Biochemist: The target is a putative virion structural protein, possibly just one domain of it, and the binder is a nanobody, numbered sequentially along its chain.

Target: MSFTSKQNLLKLINEENKISPPLTFDDVDIGLPEVVSVDGRDSEVVLTSKMRGDEGTQVIVDYHRRPLEDYLKGDVVFGDEDVQTTHDLLAAINERFNLSILPEDIEDNPIDGQTHTVVAVETSHEW

Starting nanobody: QVQLVESGGGSVQAGGSLRLSCAASGRGASIYDIAWFRQAPGKERENVAVIVFLLDETYYAESVKGRFTISRDNAKNTVYLQMNSLKPEDTAVYYCAAVLVRRNGEHITFTVDYWGQGTQVTVSS

Backbone model:
């Protein structure tokens, strides 16, 4: 089973901050990521509490997203199937590189028939 | 508009204790964590303690660790600074502040959006 990039970010936050018991999406909402440059971190999100007695309190968390170019090294060979956009390639990309990228993590661009660039969307929490 | 009201300041002899209170109110107050700052005459305002509600974490300046405790009321509109074993160098105006906390690994920083009016603490020899 693949986890969403938002779920993977919450897991990272729990682990890196040693939060016990771990926060769940019943406890917090995670806002959209923004690009930053803070102590070598490239991304930040706002956590907002949903916990009774604590609703609305916020913490800003800085982290690294996983740059696609570091993970997508090498050629992807796709078969005879009708492939028109980069979303059509996701199954092949995930299998080739042992990843779990979801359609919501990348832009859906036309394939030009030679070289294809896979571009993470700014709203992807992990990528 | 967030409003912060400090109370509990006063004069005490060295070795004594005081408890400061900070009541936060107003639209948007719930998004902020609370910090205490102090400013002695002729010195820069310095952070004394921070309570980060969502992470259930507290942070202290080295000069007050083990002597001061920041906490909040279970009713959650009031934050306290318990100051024990007070020294003359703790003499300052103490400010409650509404802060947005940024966490980067083991380090925190924060931005102050609102200040209280301050309360005087005087510790005599």
């Amino acid at each position: 089973m693949s986890f969403t990039s938002k779920q993977n970010l919450l897991k990272l936050i729990n682990e890196e901050n040693k939060i016990s018991p771990p926060l769940t999406f019943d406890d917090v909402d995670i806002g959209l990521p923004e690009v930053v440059s803070v102590d070598g971190r490239d991304s930040e999100v706002v956590l907002t509490s949903k916990m009774r007695g604590d609703e609305g309190t916020q913490v800003i968390v800085d982290y690294h997203r996983r740059p696609l170019e570091d993970y997508l090294k090498g050629d992807v060979v796709f078969g005879d199937e009708d492939v028109q956009t980069t979303h059509d390639l996701l199954a092949a990309i995930n299998e080739r590189f042992n990843l779990s990228i979801l359609p919501e993590d990348i832009e859906d661009n036309p394939i030009d028939g030679q070289t294809h660039t896979v571009v993470a969307v700014e709203t992807s929490h992990e990528w | 508009q967030v409003q912060l009201v400090e109370s509990g300041g006063g004069s005490v002899q060295a070795g004594g204790s005081l408890r400061l209170s900070c009541a936060a109110s107003g639209r948007g107050a719930s998004i902020y964590d609370i910090a205490w700052f102090r400013q002695a005459p002729g010195k820069e305002r310095e952070n004394v303690a921070v309570i980060v509600f969502l992470l259930d974490e507290t942070y202290y300046a080295e000069s007050v660790k083990g002597r001061f405790t920041i906490s909040r009321d279970n009713a959650k509109n009031t934050v306290y600074l318990q100051m024990n074993s007070l020294k003359p160098e703790d003499t300052a105006v103490y400010y409650c502040a509404a802060v947005l906390v940024r966490r980067n690994g083991e380090h925190i920083t924060f931005t102050v959006d609102y200040w209280g009016q301050g309360t005087q603490v005087t510790v005599s020899s």

Where is the site?

Structural biologist: It centers on the target's strand from Gly56 to Asp62, with neighboring strands, loops and a helical stretch at Asn17. All structures and binding effects here come from prediction, not laboratory measurement.

Biochemist: The first step is R103K in CDR3. Arg103 hydrogen-bonds to and packs against target Asn17, and pairs its backbone with Ile60 and Asp62. Does lysine strengthen or weaken the complex?

Structural biologist: It is predicted to strengthen it, and becomes the running best. Lysine keeps the packing and backbone pairing but loses the Asn17 hydrogen bond, so that bond seems dispensable. The contacts don't explain the gain.

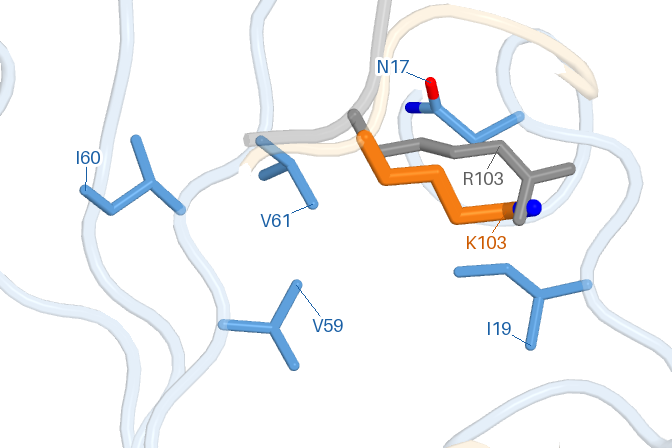
R103K near target Asn17 and Ile60, with the old side chain gray, the new one orange and target residues blue. Each close-up shows one of several predicted models, with close polar atoms joined by dashes; a bond that most other predictions lack is treated as absent in the text.

Biochemist: Next come R102K and K103V together. Arg102 forms salt bridges with target Glu44 and Asp62, while Lys103 rests against Asn17. Is this bad news for binding?

Structural biologist: Yes, predicted binding falls, and no reliable pose emerges. Lysine may bridge the acids less well, or valine may be too short, but the effects can't be separated.

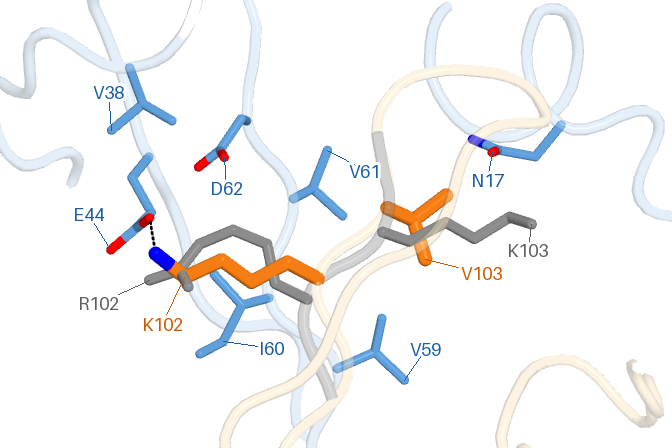
R102K and K103V near target Asn17, Glu44 and Asp62.

Biochemist: In CDR2, Leu54 nestles among target Leu23, Val28, Leu47 and Val59. What is the expected outcome of L54Y?

Structural biologist: Probably much diminished binding, with no dependable placement. This hydrophobic pocket plausibly lacks room for a rigid ring with a polar tip.

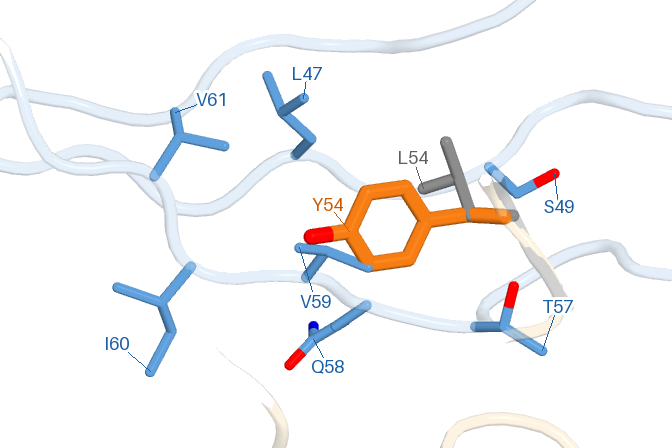
L54Y laid onto the earlier pose, near target Leu47, Ser49 and Val59.

Biochemist: CDR3's Asn104 touches and hydrogen-bonds to target Arg41. Does N104T strengthen or weaken the complex?

Structural biologist: It strengthens it in the prediction, and is kept. Threonine lies against Asp39 and Arg41 and hydrogen-bonds to Asp62 instead. Its compact shape, offering both a methyl and a hydroxyl, may suit this charged patch.

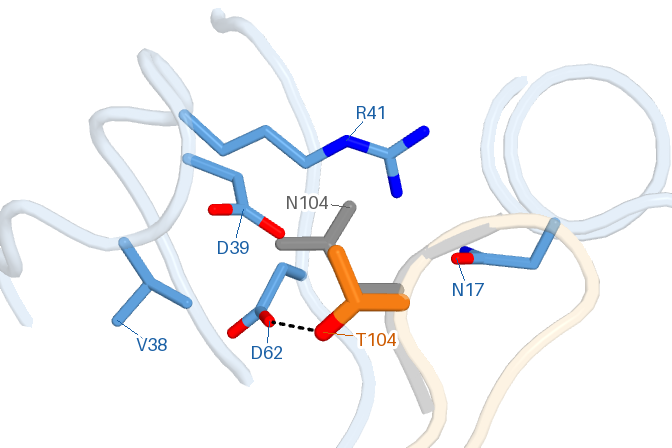
N104T near target Asp39, Arg41 and Asp62.

Biochemist: In CDR1, Ile31 packs against target Gln58, and their backbones hydrogen-bond. Is I31T bad news?

Structural biologist: Neither good nor bad for predicted binding, so it isn't kept. The packing goes but the backbone bond stays, suggesting that the main chain matters more here.

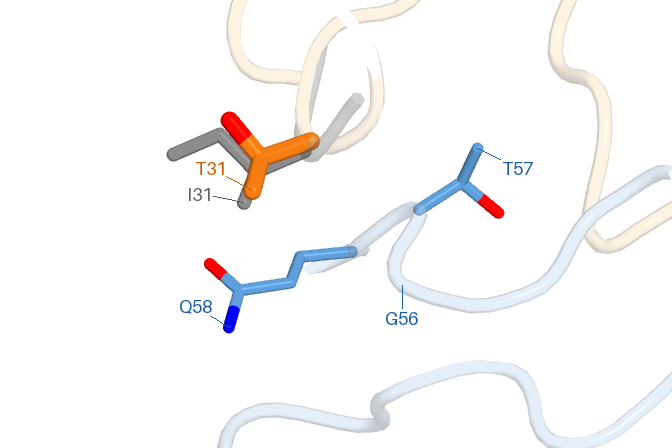
I31T near target Thr57 and Gln58.

Biochemist: Lys103 now lies against target Asn17 and Ile19, its backbone paired with Ile60. What should we expect from K103T?

Structural biologist: Probably far weaker binding. Threonine hydrogen-bonds to Asn17, touches Val61 and pairs with Ile60 and Asp62, but the binder's Thr104 and Gly105 lose their hydrogen bonds. A short, branched side chain may shift the loop tip unfavorably.

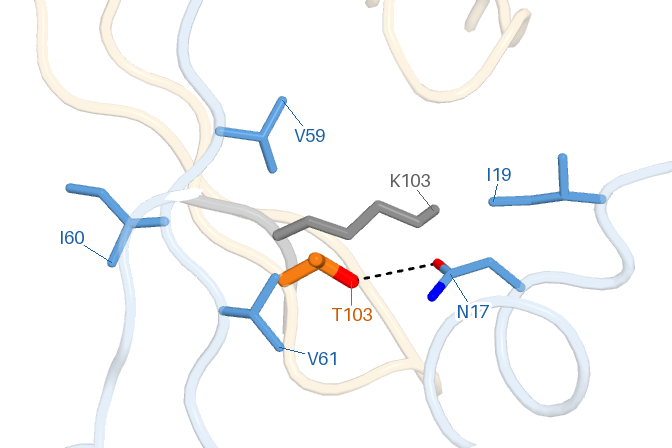
K103T near target Asn17, Ile19 and Val61.

Biochemist: CDR2's Leu55 leans on target Ile19. Does L55Y strengthen or weaken the complex?

Structural biologist: The prediction weakens it greatly and yields no trustworthy pose. Tyrosine's length or its hydroxyl may be hard to accommodate on this greasy surface.

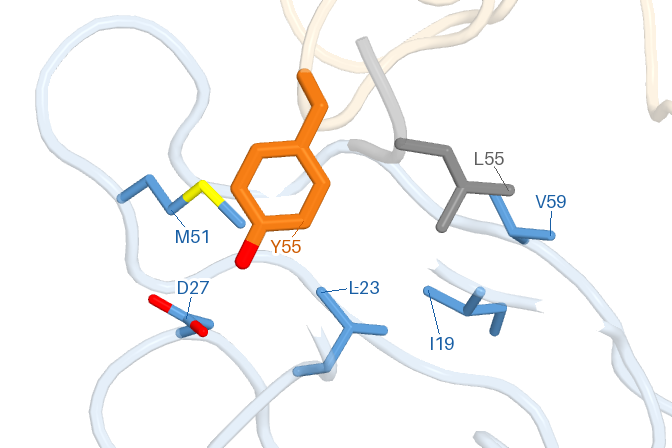
L55Y laid onto the earlier pose, near target Ile19, Leu23 and Val59.

Biochemist: Arg102 contacts target Val38 and Ile60 while bridging Glu44 and Asp62. Is R102H bad news?

Structural biologist: Yes, very bad for predicted binding, and the pose becomes uncertain. Histidine is shorter and mostly neutral, so it probably can't engage both acids.

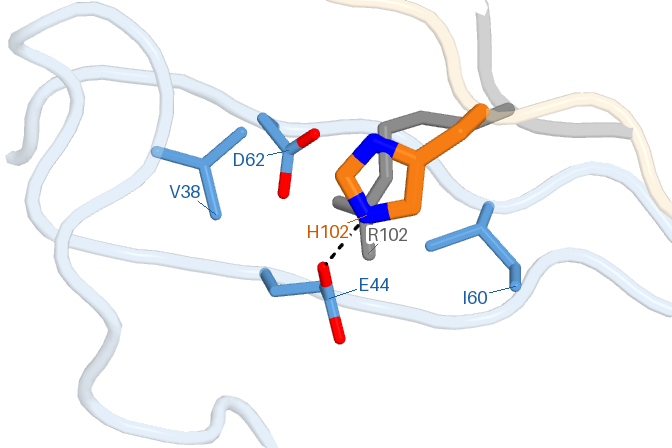
R102H near target Val38, Glu44, Ile60 and Asp62.

Biochemist: Back to Leu55, against target Ile19. What is the expected outcome of L55F?

Structural biologist: Probably unchanged binding, so leucine stays. Phenylalanine touches both Ile19 and Val59. A ring is apparently tolerated, which points to the hydroxyl as tyrosine's problem.

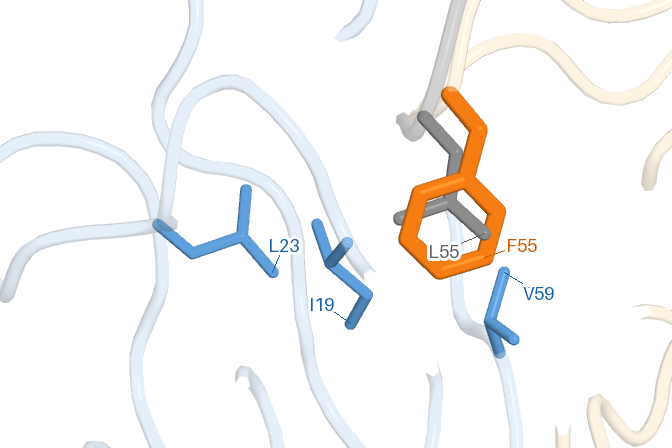
L55F near target Ile19, Leu23 and Val59.

Biochemist: CDR3's Gly105 makes a backbone hydrogen bond to target Asn17. Does G105A strengthen or weaken the complex?

Structural biologist: It is computed to weaken it. Alanine only grazes Glu16 and Asn17, and the binder's Thr104 loses its hold on Arg41 and Asp62. The loop may need a backbone shape that glycine adopts most easily.

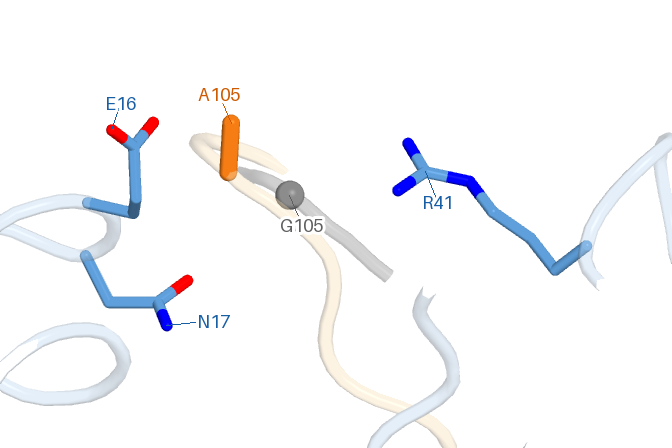
G105A near target Glu16, Asn17 and Arg41.

Biochemist: CDR1's Ser30 pairs its backbone with target Thr57. Is S30K bad news?

Structural biologist: No, it's good news for predicted binding, and joins the running best. The pairing holds, with further backbone hydrogen bonding to Thr57. A positive charge may suit the nearby target acids Asp54 and Glu55, though lysine shows no salt bridge.

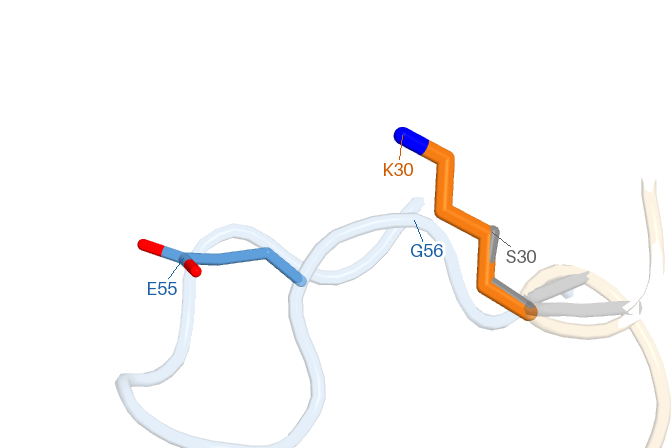
S30K near target Glu55 and Gly56.

Biochemist: Lys30 holds target Thr57 through the backbone, and Leu55 touches Ile19. What do you expect from K30D with L55I?

Structural biologist: Probably much diminished binding. Both positions keep their contacts, and the binder's Arg102 merely slips off Val38, so contacts explain little. Aspartate could be repelled by the acidic loop, or isoleucine could fit poorly; neither is isolated.

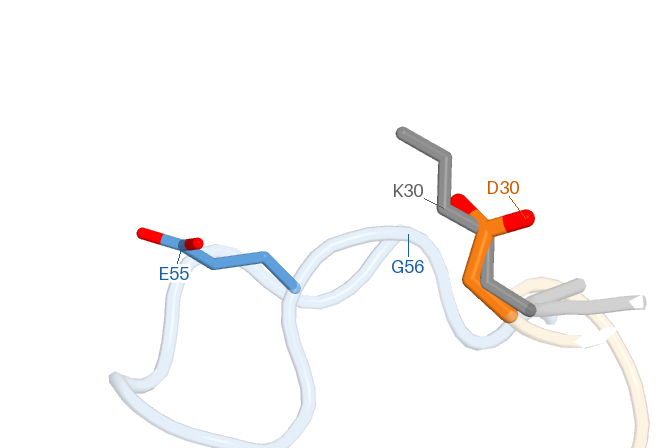
K30D near target Glu55 and Gly56.

Biochemist: I31T returns, now beside Lys30, with Ile31 still packed against and backbone-bonded to target Gln58. Does it strengthen or weaken the complex?

Structural biologist: It does neither in the prediction, and isn't carried forward. Threonine keeps both contacts this time, so it seems an even substitute, although the binder's framework Lys76 newly reaches target Arg52 and Gly53.

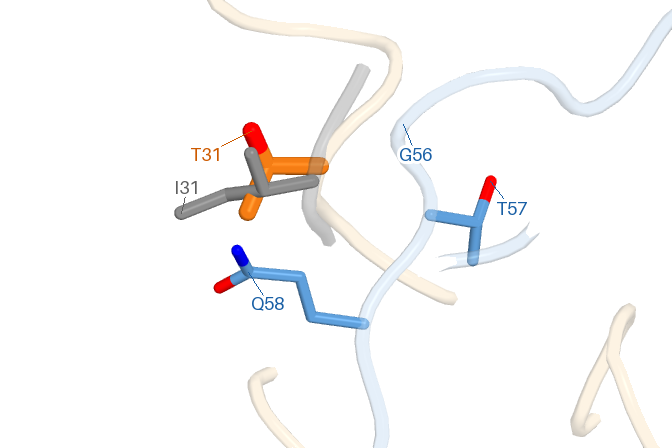
I31T near target Gly56, Thr57 and Gln58.

Biochemist: Arg102 still spans target Glu44 and Asp62. Is R102N bad news?

Structural biologist: Yes, predicted binding drops sharply, with no credible pose. Asparagine, like histidine, lacks arginine's reach and full charge, which the acid pair seems to require.

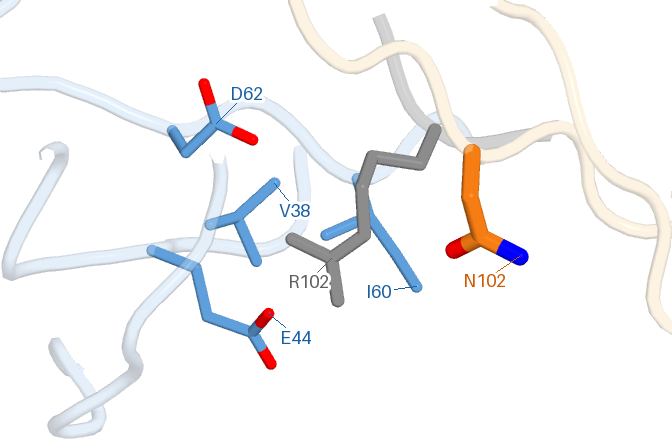
R102N laid onto the earlier pose, near target Glu44 and Asp62.

Biochemist: Leu54 fills the pocket by target Val28 and Leu47, while CDR3's Val101 pairs its backbone with Ile60. What is the expected outcome of L54A with V101I?

Structural biologist: Probably far weaker binding, and the binder can't be placed with confidence. Alanine would leave the pocket largely empty, my likelier explanation, but Ile101 could contribute.

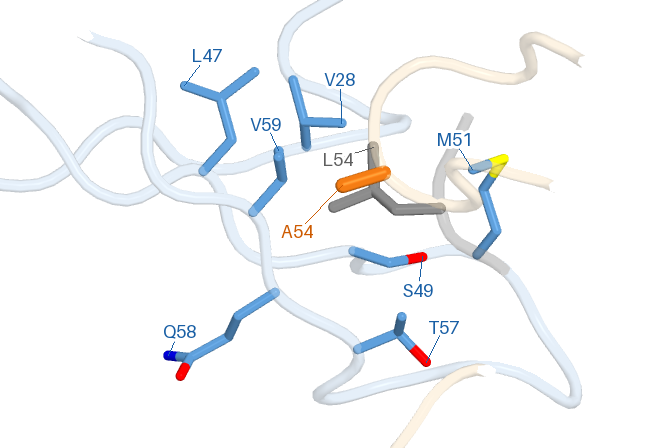
L54A near target Val28, Leu47, Met51 and Val59.

Biochemist: Now I31T comes with D33S, also in CDR1. Ile31 sits against target Gln58, and Asp33 only brushes Thr57, Gln58 and Val59. Does the pair strengthen or weaken the complex?

Structural biologist: The modelled complex strengthens, and both mutations are kept. Thr31 retains its Gln58 contacts and adds a backbone hydrogen bond to Thr57, which Ser33 just skims. The binder's Leu54 gains Thr57 and Gln58, and Leu55 gains Val59. Since I31T alone is neutral, D33S probably helps, alone or in combination, perhaps by removing a charge beside the strand.

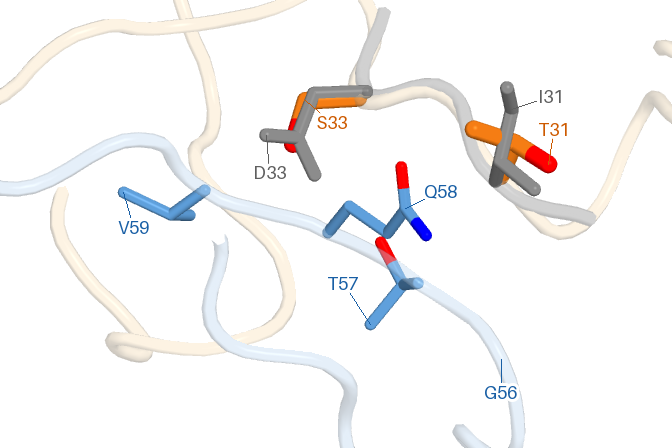
I31T and D33S near target Thr57, Gln58 and Val59.

Biochemist: Gly105 still has its backbone bond to target Asn17. Is G105I bad news?

Structural biologist: Yes, predicted binding declines. Isoleucine reaches Glu16 and Arg41, but the Asn17 bond disappears, as does Thr104's bond to target Asp62, and both CDR2 leucines lose some packing. As with alanine, a side chain here seems to disturb the loop.

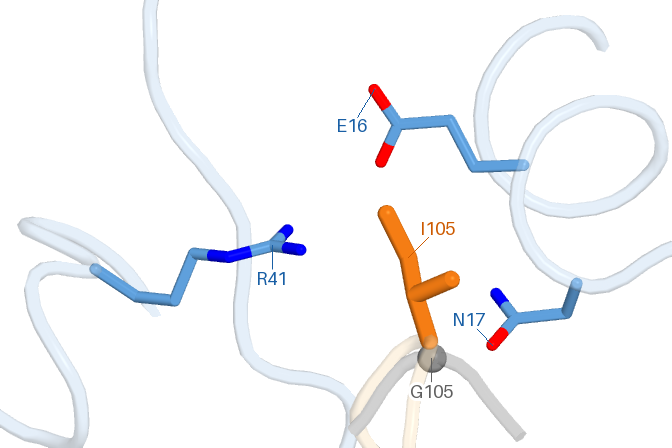
G105I near target Glu16, Asn17 and Arg41.

Biochemist: Which design comes out best overall?

Structural biologist: The one carrying S30K, I31T, D33S, R103K and N104T. Its predicted binding is far better than the starting nanobody's, and its interface is modelled with confidence.

Final nanobody: QVQLVESGGGSVQAGGSLRLSCAASGRGAKTYSIAWFRQAPGKERENVAVIVFLLDETYYAESVKGRFTISRDNAKNTVYLQMNSLKPEDTAVYYCAAVLVRKTGEHITFTVDYWGQGTQVTVSS

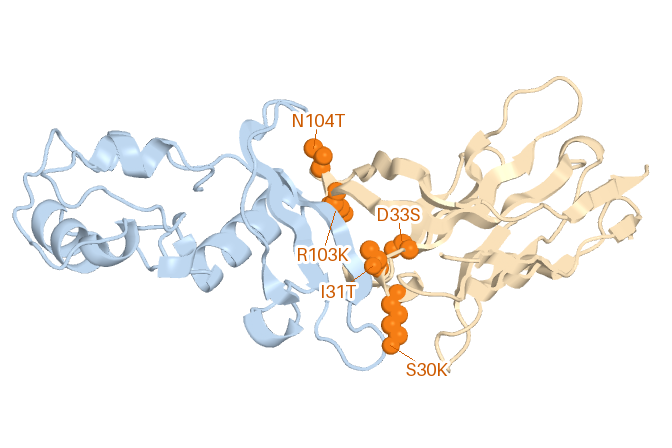
The whole final complex, with the target pale blue, the binder pale orange and side chains that differ from the start as orange spheres.

Biochemist: So what does this target want from a binder?

Structural biologist: The predictions favor backbone pairing along its strand, with binder positions 30 and 31 on Thr57 and Gln58, and 101 and 103 on Ile60. Two side chains appear to anchor that arrangement: Leu54 in the hydrophobic pocket, and Arg102 reaching Glu44 and, in most models, Asp62.

Around them, the predictions favor leucine or phenylalanine at 55 against target Ile19, a long lysine at 103 against Asn17, a compact threonine at 104 by Arg41 and Asp62, and glycine at 105. In CDR1 they prefer lysine at 30, and serine at 33 alongside threonine at 31.

They argue against tyrosine at 54 or 55, shorter neutral residues at 102, threonine at 103, and added bulk at 105. Alanine at 54 and aspartate at 30 are also suspect, though each appears only alongside another mutation.